A binder for this site on the YokE-like PH domain-containing protein from Eubacteriales has to solve a mixed chemical problem. Much of the surface is loop, where greasy phenylalanine, methionine and leucine side chains lie among charged residues and exposed backbone. Covering the greasy parts is favorable, but any polar group buried along with them gives up its water and needs a new partner.

The target sequence was: MANQEKYAQQMQDAGVCDARGAALCATVKELPDGSFGMVLLGVKGNDLLIYDTNMKSEPLKLMRTIPLKGVTDFSTTSLMGEILKGYTFRFTSDGFTYSFKNCRRQAFLDVLQQEINK

The starting binder was this antibody Fv: VH: EVQLVESGGGLVQPGGSLRLSCAASGFTFDSPYMNWVRQAPGKGLEWVGQIISHVTRVTTHYAESVKGRFTISRDDSKNSLYLQMNSLKTEDTAVYYCARALRKLLGFDYWGQGTTVTVSS VL: DIVMTQTPLSLSVTPGQPASISCKSSQSLLYFGDFTMLNWVLQKPGQSPQRLIYEVSRRASGVPDRFSGSGSGTDFTLKISRVEAEDVGVYYCMQSYDLPTFGQGTKLEIK

Folding the sequences together gives this model.
Amino acid sequence: MANQEKYAQQMQDAGVCDARGAALCATVKELPDGSFGMVLLGVKGNDLLIYDTNMKSEPLKLMRTIPLKGVTDFSTTSLMGEILKGYTFRFTSDGFTYSFKNCRRQAFLDVLQQEINK
Amino acid sequence: EVQLVESGGGLVQPGGSLRLSCAASGFTFDSPYMNWVRQAPGKGLEWVGQIISHVTRVTTHYAESVKGRFTISRDDSKNSLYLQMNSLKTEDTAVYYCARALRKLLGFDYWGQGTTVTVSS
Amino acid sequence: DIVMTQTPLSLSVTPGQPASISCKSSQSLLYFGDFTMLNWVLQKPGQSPQRLIYEVSRRASGVPDRFSGSGSGTDFTLKISRVEAEDVGVYYCMQSYDLPTFGQGTKLEIK
């Protein structure tokens, strides 16, 4: 709870999303540039922003901007035994399927789905 | 291709100052982690310091052996990393490398060729 | 600072034989419960250091599959399944969990 609100506030203070539209997640598969690991995700307007991060959950380098209007095949998975580990979700953009796990902020997923469905 | 080229090494007296440069090409010089690593003659690698770029600020960190004497800076318009070394000691004699970390998890994925600093009276 | 301890510090190997290098950290390198911030760096004679392995077992581009990394927590191992003449150099483990620190290095020589 406190950790999630802290990184959401840091993203909002940096002007990269509102507090509901942020999440700390891990990649399931490598990003197109071969990068992987923990990332901060932020919904800003109709874009999903992917930021590098640290143990203090601060937004570092912007790694990628994904326009949500082009997103297809959005799905989420919440295994009952994995509720403490968060959600896994995936979607396809520009021919590449992104997959993230350990998303523990339902508010972020709701914002993301709302922007995708517009 | 990614390239890092150090320059500015040379011979300097104890107590003197020297400024090293690292010119980068082949990538956007906004990587959040740029590092200096040194190697004394016949010795292993020793991390010297890093400059970390956040969205809204820049921070630096230094090894205890150089804290207060060395300053790392960057100039993104020149794709360059700098190491200002003051109050030099004979134990600062080393080859100095700059190294890039695209992310902490990826380690130092590119290293320069090094520039030699000799501190001798 | 996280202390990285390598053993052995020197290793002399007949070509074609395996080699194994141990690295121990003074604390766990497990980051966010999912990723281990342990790297291996190779410095060949007369050359600058180069990334060999990151995140315990991921080989850098161009690194042959005879190199493998393993381990977890505080105990890590680099193995070379068949040492070749080009593998000569000094191998360092490095942690990137906090402010980076290196092991002392292991010098690999050919008998």
């Amino acid at each position: 709870m406190a950790n999630q609100e802290k990184y959401a506030q840091q993203m909002q203070d940096a002007g990269v999303c509102d507090a509901r539209g942020a999440a700390l997640c891990a990649t399931v598969k490598e990003l197109p540039d071969g990068s992987f690991g923990m990332v901060l995700l932020g919904v800003k307007g109709n874009d999903l922003l992917i930021y590098d991060t640290n143990m203090k959950s601060e937004p570092l380098k912007l790694m990628r901007t994904i326009p949500l209007k082009g997103v297809t095949d959005f799905s989420t998975t919440s295994l009952m035994g994995e509720i403490l580990k968060g959600y896994t979700f995936r979607f396809t953009s520009d021919g590449f399927t992104y997959s993230f796990k350990n998303c523990r902020r339902q508010a972020f997923l709701d914002v993301l789905q709302q922007e995708i469905n517009k | 291709e990614v390239q890092l080229v150090e320059s500015g090494g040379g011979l300097v007296q104890p107590g003197g100052s020297l400024r090293l440069s690292c010119a980068a090409s082949g990538f956007t010089f906004d990587s959040p982690y740029m590092n200096w690593v040194r190697q004394a003659p016949g010795k292993g690698l020793e991390w010297v310091g890093q400059i970390i770029s956040h969205v809204t600020r820049v921070t630096t960190h230094y090894a205890e052996s150089v804290k207060g004497r060395f300053t790392i800076s960057r100039d993104d318009s020149k794709n360059s990393l700098y190491l200002q070394m003051n109050s030099l000691k004979t134990e600062d004699t080393a080859v100095y490398y700059c190294a890039r970390a695209l992310r902490k998890l990826l380690g130092f994925d590119y290293w320069g060729q090094g520039t030699t600093v000799t501190v001798s009276s | 600072d996280i202390v990285m301890t390598q053993t052995p510090l020197s290793l002399s190997v007949t070509p074609g034989q395996p080699a194994s290098i141990s690295c121990k950290s003074s604390q766990s390198l497990l980051y966010f419960g999912d990723f281990t911030m342990l790297n291996w760096v190779l410095q060949k004679p007369g050359q600058s250091p180069q990334r060999l392995i990151y995140e315990v077992s991921r080989r850098a581009s161009g690194v042959p599959d005879r190199f493998s990394g393993s381990g977890s927590g505080t105990d890590f191992t680099l193995k070379i399944s068949r040492v070749e003449a080009e593998d000569v150099g000094v191998y360092y483990c490095m942690q990137s969990y906090d402010l980076p620190t290196f092991g002392q290095g292991t010098k690999l020589e050919i008998k």

All structures and changes in binding described here were computed, and none was measured. Numbering runs sequentially along each chain and follows no antibody scheme. Binder residues are marked heavy or light, and all others belong to the target.

In the starting model, heavy CDR-H1 and CDR-H2 gathered around target L60, while heavy R103 in CDR-H3 paired with target D52. Target F36 was surrounded by CDR-H3 and the light chain, and light CDR-L1 covered target M38 and M55. This design served as the current lead until a variant outranked it.

In trial 1, modeling suggested that upon heavy S31R + heavy L102I the binder retained about the same affinity. Heavy S31 in CDR-H1 had only grazed target K61, and the arginine found no lasting partner. In CDR-H3, heavy L102 had brushed target D52 and K61, whereas the isoleucine brushed D52 alone. Heavy P32 also lost its contact with K61. Both mutated positions were marginal to the interface, which probably explains the small effect. Neither mutation was kept.

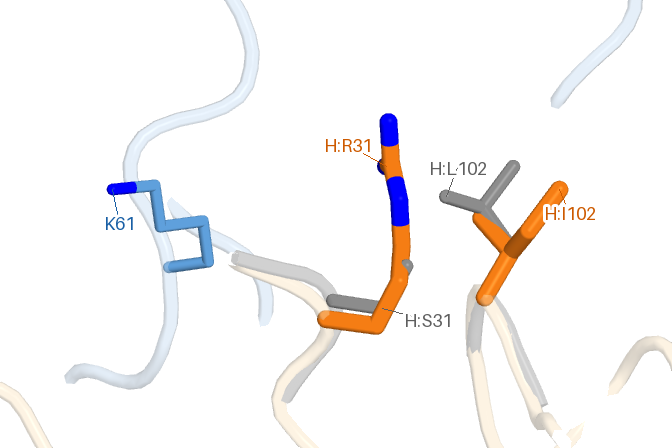
Heavy S31R and heavy L102I are shown near target K61, with old side chains in gray, new ones in orange and the target in blue. Each close-up shows one of several predicted models, with close polar atoms joined by dashes; some don't hold up in repeat predictions, and the text doesn't count them.

In trial 2, heavy Y33M + heavy H54N + light F35V appeared in the model to impair binding severely. Heavy Y33 in CDR-H1 and heavy H54 in CDR-H2 had rested against target L60, and light F35 in CDR-L1 had lain across target A26, F36, G37 and M38. The variant could not be placed reliably, so its contacts were unknown. Removing these rings plausibly cost much close packing, but the loss could not be assigned to any one of them. The current lead stayed.

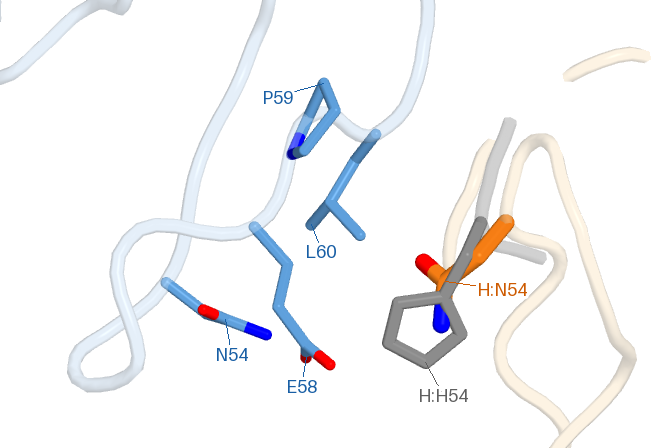
Heavy H54N is laid onto the earlier design's pose beside target N54, E58, P59 and L60.

When heavy R57E + heavy R103A + light Y54F were introduced in trial 3, the predicted complex was far weaker, and the variant was dropped. Heavy R103 had formed a salt bridge with target D52, hydrogen-bonded to S35 and the backbone of F36 and M38, and leaned on M63. An alanine side chain can make none of those polar bonds. Heavy R57E put a negative charge where CDR-H2 had paired with target E58, and light Y54F took the hydroxyl from a framework ring beside target F36. No dependable structure emerged, though either arginine mutation offered a reasonable explanation.

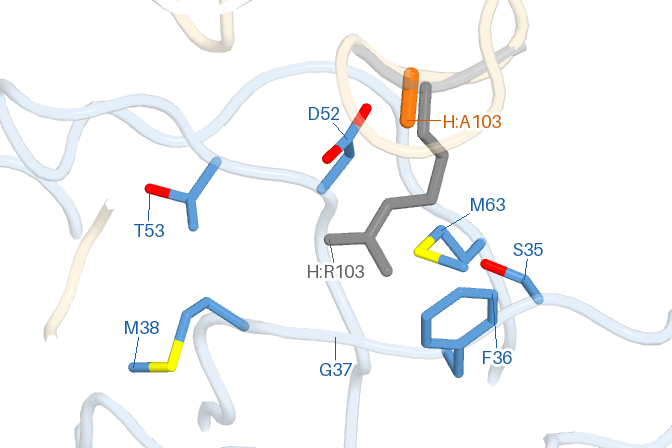
Heavy R103A is overlaid on the earlier pose among target S35, F36, M38, D52 and M63.

Trial 4 tested heavy H54N + heavy K104R, and per the model, binding moved downward relative to the current lead, which was retained. Heavy H54 had touched target L60, while heavy K104 in CDR-H3 had no consistent target contact. That made the lost histidine ring the likelier cause. The variant's placement was uncertain, however, and an effect of the arginine on loop shape remained possible.

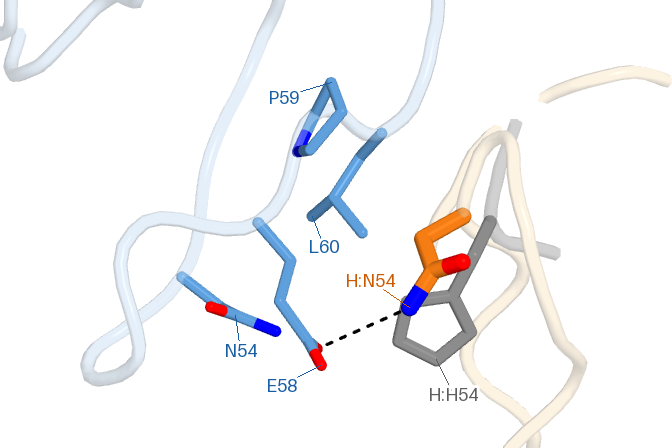
Heavy H54N is shown with target N54, E58, P59 and L60.

Engineered into the current lead in trial 5, heavy L102G + light Y31R + light F32R greatly loosened predicted binding and were discarded. In CDR-L1, light Y31 had lain against target M55 and hydrogen-bonded to its backbone, and light F32 had covered target M38, N54 and M55. The new contacts could not be established. Adjacent positive charges would seem a poor match for a methionine patch, and glycine may also have made CDR-H3 more flexible and costlier to order.

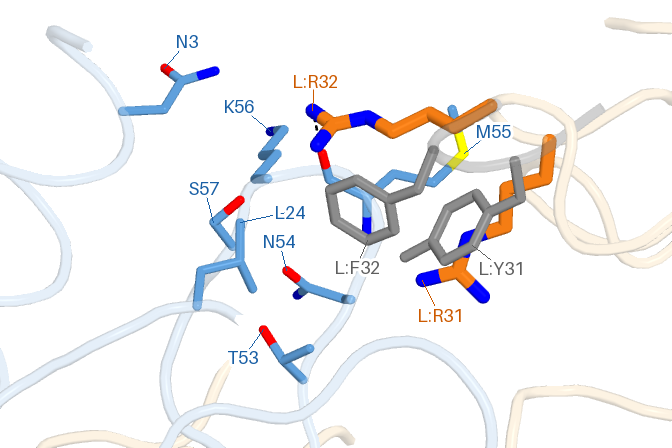
Light Y31R and light F32R are shown near target T53, N54, M55 and K56.

For trial 6, modeling suggested that upon heavy V55W + heavy R103Y the binder lost much of its affinity, so neither was kept. Heavy V55 in CDR-H2 had nestled against target Y51, P59 and L60, where tryptophan may have been too bulky. Tyrosine at heavy 103 preserved size but lacked the positive charge that had matched target D52. Without a trustworthy structure, both explanations remained inferences.

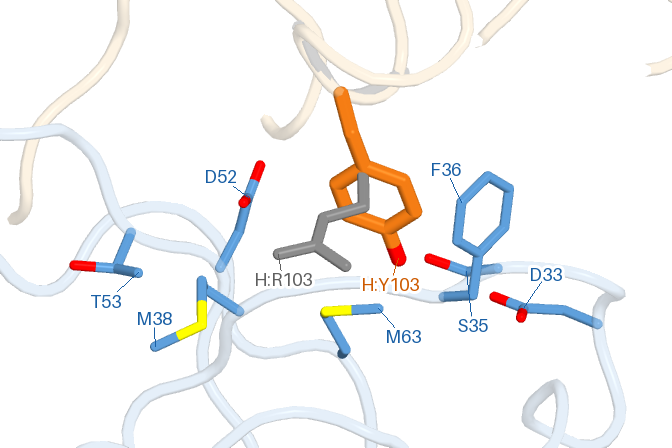
Heavy R103Y is superimposed on the earlier pose near target S35, F36, M38 and D52.

In trial 7, heavy Y33W + light F32N appeared to improve predicted binding. Heavy W33 kept the tyrosine's contact with target L60 and added a hydrogen bond to target D52. An indole suits such a boundary, since it offers a broad nonpolar face together with an NH donor. Light N32 still touched target M38 but gave up N54 and M55.

Nearby, heavy I52 met target L60, heavy V55 exchanged its packing against L60 for a hydrogen bond between backbones, and heavy R103 settled against target S35. Light Y31 lost its bond to the M55 backbone. The tryptophan was an attractive explanation for the gain, although it was never tested alone. Both mutations entered the current lead.

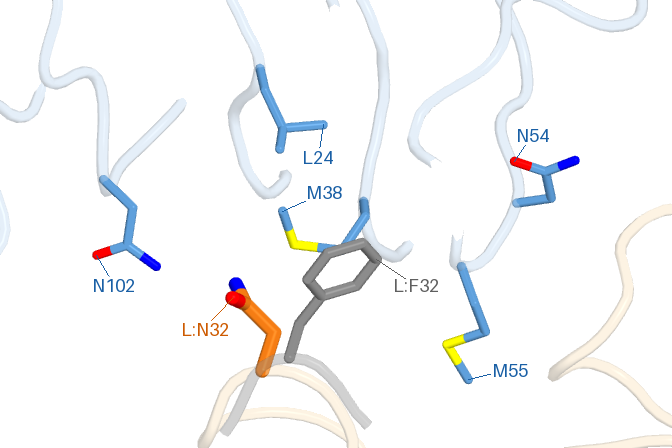
Light F32N is shown with target L24, M38, N54, M55 and N102.

When heavy D30S + heavy R103T were introduced in trial 8, the computed complex was much weaker, and the current lead stood. Heavy D30 in CDR-H1 had by then only skimmed target K61, whereas heavy R103 still linked target D52 to the backbone of F36 and M38. The variant had no reliable placement. Threonine is polar but short and neutral, so losing arginine's reach and charge was the more plausible cause.

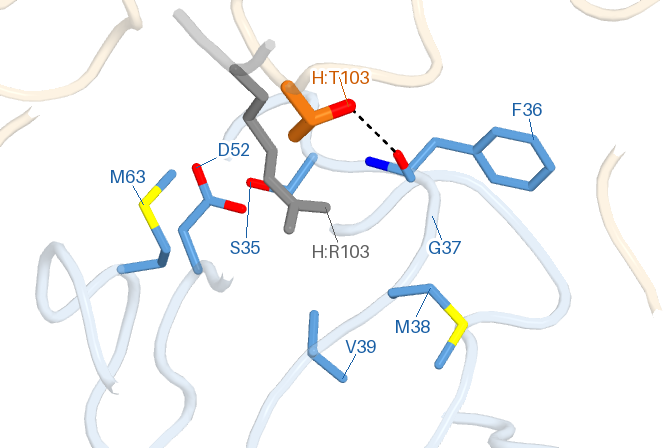
Heavy R103T is shown among target S35, F36, M38, D52 and M63.

Trial 9 tested heavy R57N + heavy L106Q + light M37F, and per the model, binding moved upward. In CDR-H3, heavy L106 had rested on target S35 and F36. Glutamine preserved those contacts and hydrogen-bonded to the backbone of G34 and F36, showing how an amide on a flexible stem can cover a loop while satisfying its polar groups. In CDR-L1, light M37 had scarcely reached target M55, and the phenylalanine sat against it, a common pairing of aromatic ring and methionine.

Heavy N57 gave up the salt bridge to target E58. Salt bridges from light D34 to target K101 and from light R58 to target E30 also disappeared, as did the contact of light E55 with F36. In exchange, heavy L102 met target G34, light Y31 regained its bond to the M55 backbone, and light Y54 hydrogen-bonded to E30. Exposed salt bridges often contribute little because water competes for the charges, which may be why the trade was favorable. All three mutations were carried forward, their separate shares unknown.

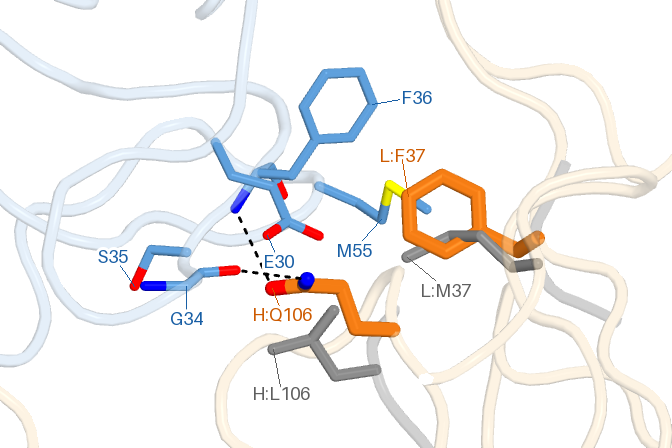
Heavy L106Q and light M37F are shown with target E30, G34, S35, F36 and M55.

Engineered into this new current lead in trial 10, light F35Q + light Y54F sharply loosened modeled binding and were not kept. The first put a flexible amide in place of the ring spanning target A26, F36, G37 and M38. The second removed the hydroxyl bonded to target E30. No convincing structure resulted, but earlier leads had managed without that hydrogen bond, so suspicion fell mainly on the lost ring.

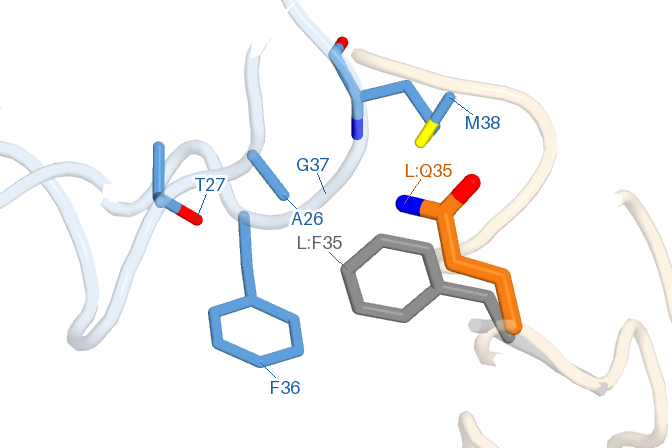
Light F35Q is laid onto the earlier pose beside target A26, T27, F36, G37 and M38.

In trial 11, modeling suggested that upon heavy L102G + heavy L105Y + heavy Q106F the binder lost a great deal of affinity. These CDR-H3 residues had lined one target loop, with heavy L102 against G34, heavy L105 against F36, and heavy Q106 bonded to the backbone of both. Phenylalanine could not supply those bonds, the larger rings may have crowded target F36, and glycine may have slackened CDR-H3. The predicted structure was too uncertain to distinguish these possibilities, and the variant was set aside.

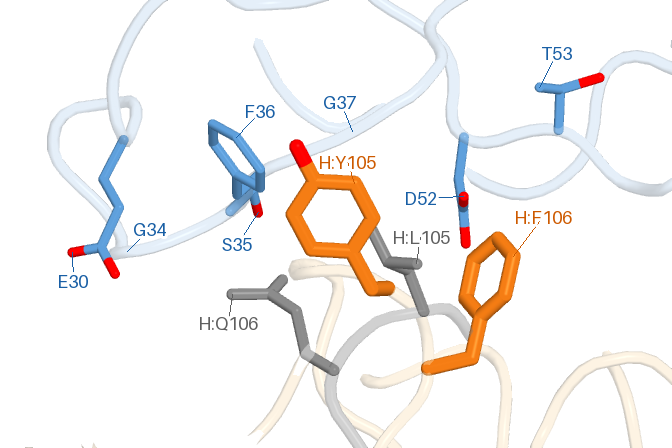
Heavy L105Y and heavy Q106F are overlaid on the earlier pose near target G34, S35, F36 and G37.

In trial 12, heavy R103H + light F37I appeared to impair predicted binding badly, leaving the current lead unchanged. Histidine is shorter than arginine and mostly uncharged at neutral pH, so it was unlikely to engage both target D52 and the backbone of F36 and M38. Isoleucine removed the ring that had met target M55. Either could have mattered, and the new contacts were unresolved.

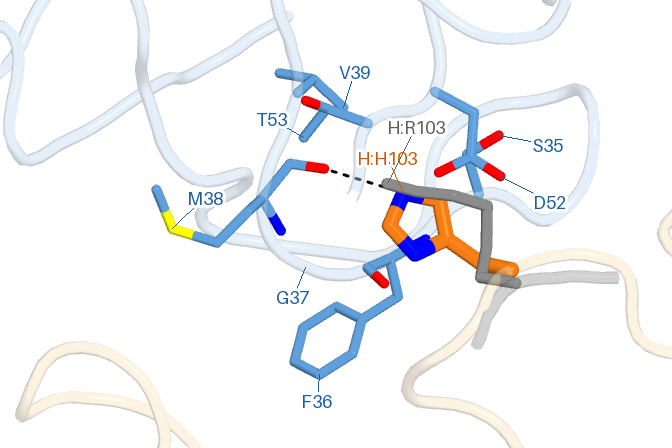
Heavy R103H is shown with target S35, F36, G37, M38 and D52.

When light N32W + light F35V + light R58G were introduced in trial 13, the modeled complex was far weaker, and none was retained. Light N32 had only brushed target M38, but light F35 and light R58, in CDR-L2, had both helped enclose target F36. Valine and glycine probably opened that enclosure, while tryptophan added bulk that may not have fitted. The variant could not be positioned well enough to check.

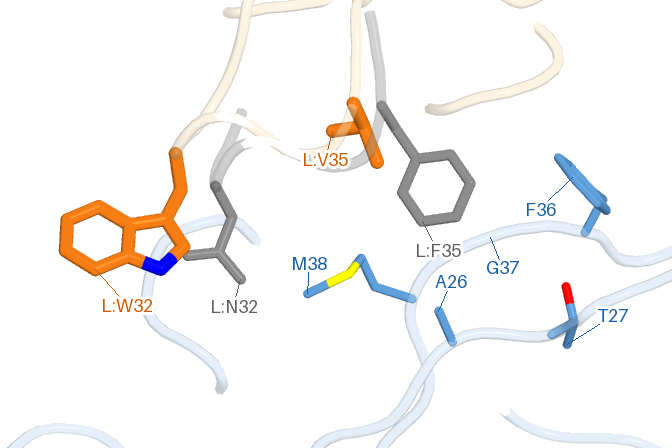
Light N32W and light F35V are superimposed on the earlier pose beside target A26, F36, G37 and M38.

Trial 14 tested light Y31L + light F35G + light Y54L, and per the model, binding moved steeply downward. The leucines lacked the hydroxyls with which light Y31 could bond to the target M55 backbone and light Y54 to target E30. Glycine left no side chain to cover target A26 and F36 through M38. No reliable structure was obtained, and the variant was dropped. The result again pointed toward light F35 without isolating it.

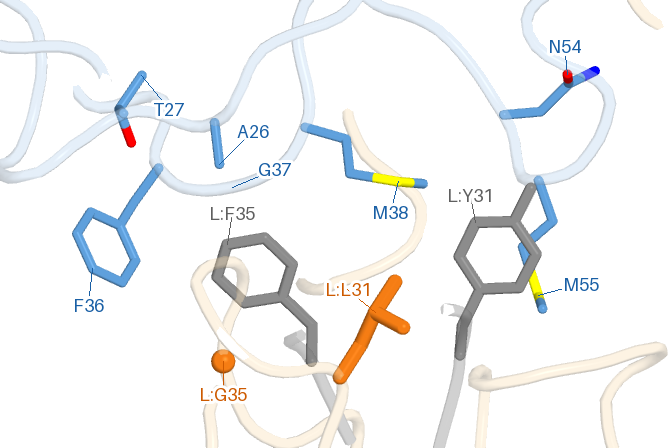
Light Y31L and light F35G are shown with target A26, F36, M38, N54 and M55.

Engineered into the current lead in trial 15, heavy V55L + heavy L102N tightened predicted binding, and both were kept. Heavy L55 still met target Y51 and P59 and now reached A14, although the valine's backbone hydrogen bonds to P59 and L60 were gone. Leucine's extra length may have filled this nonpolar corner without the bulk of tryptophan. Heavy N102 gave up the leucine's contact with target G34 and only grazed S35, D52 and K61, which did not by itself explain a gain.

On the light chain, the salt bridges from light D34 to target K101 and from light R58 to target E30 returned, along with the contact of light E55 with F36. Light Y31 and light Y54 lost their hydrogen bonds to the target. The benefit may therefore have come partly from a small resettling of the whole interface.

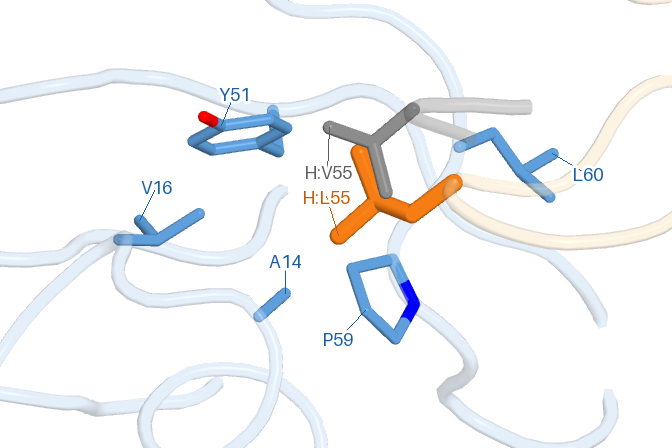
Heavy V55L is shown with target A14, V16, Y51, P59 and L60.

The best design overall carried heavy Y33W + heavy V55L + heavy R57N + heavy L102N + heavy L106Q + light F32N + light M37F. It ranked far above the start in predicted binding, and its interface was modeled with confidence.

Its sequence was: VH: EVQLVESGGGLVQPGGSLRLSCAASGFTFDSPWMNWVRQAPGKGLEWVGQIISHLTNVTTHYAESVKGRFTISRDDSKNSLYLQMNSLKTEDTAVYYCARANRKLQGFDYWGQGTTVTVSS VL: DIVMTQTPLSLSVTPGQPASISCKSSQSLLYNGDFTFLNWVLQKPGQSPQRLIYEVSRRASGVPDRFSGSGSGTDFTLKISRVEAEDVGVYYCMQSYDLPTFGQGTKLEIK

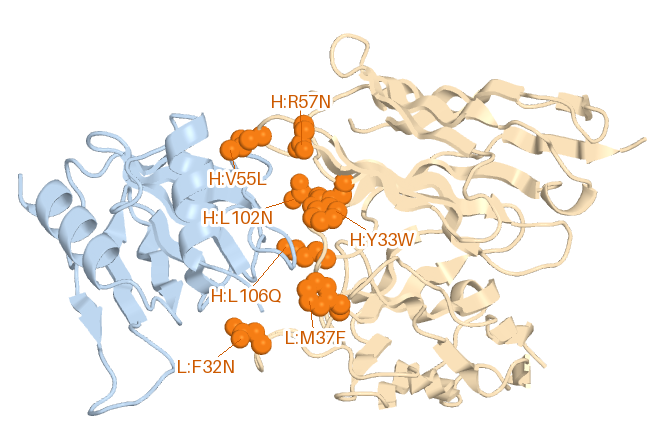
The whole final complex is shown with the target in pale blue, the binder in pale orange and the side chains that differ from the start as orange spheres.

The predictions favored a binder that enclosed target F36 while satisfying the backbone around it and the charge of target D52. The strongest cases were arginine at heavy 103 and phenylalanine at light 35: every variant replacing either fared far worse, though always alongside other mutations. Glutamine at heavy 106 added bonds to the target backbone, and heavy L105 with light Y54, light E55 and light R58 completed the enclosure. Around target L60, the favored residues were tryptophan at heavy 33, which also bonded to D52, histidine at heavy 54, and a medium aliphatic side chain at heavy 55 reaching toward A14, Y51 and P59. Target M55 was covered by aromatic rings at light 31, light 37 and light 97.

Asparagine was accommodated at heavy 57, heavy 102 and light 32, so not every salt bridge or nonpolar contact needed preserving. The predictions disfavored combinations that removed the charge and reach of heavy R103, took the ring from light 35, set arginines against the methionine patch, or put glycine and bulky aromatics into CDR-H3.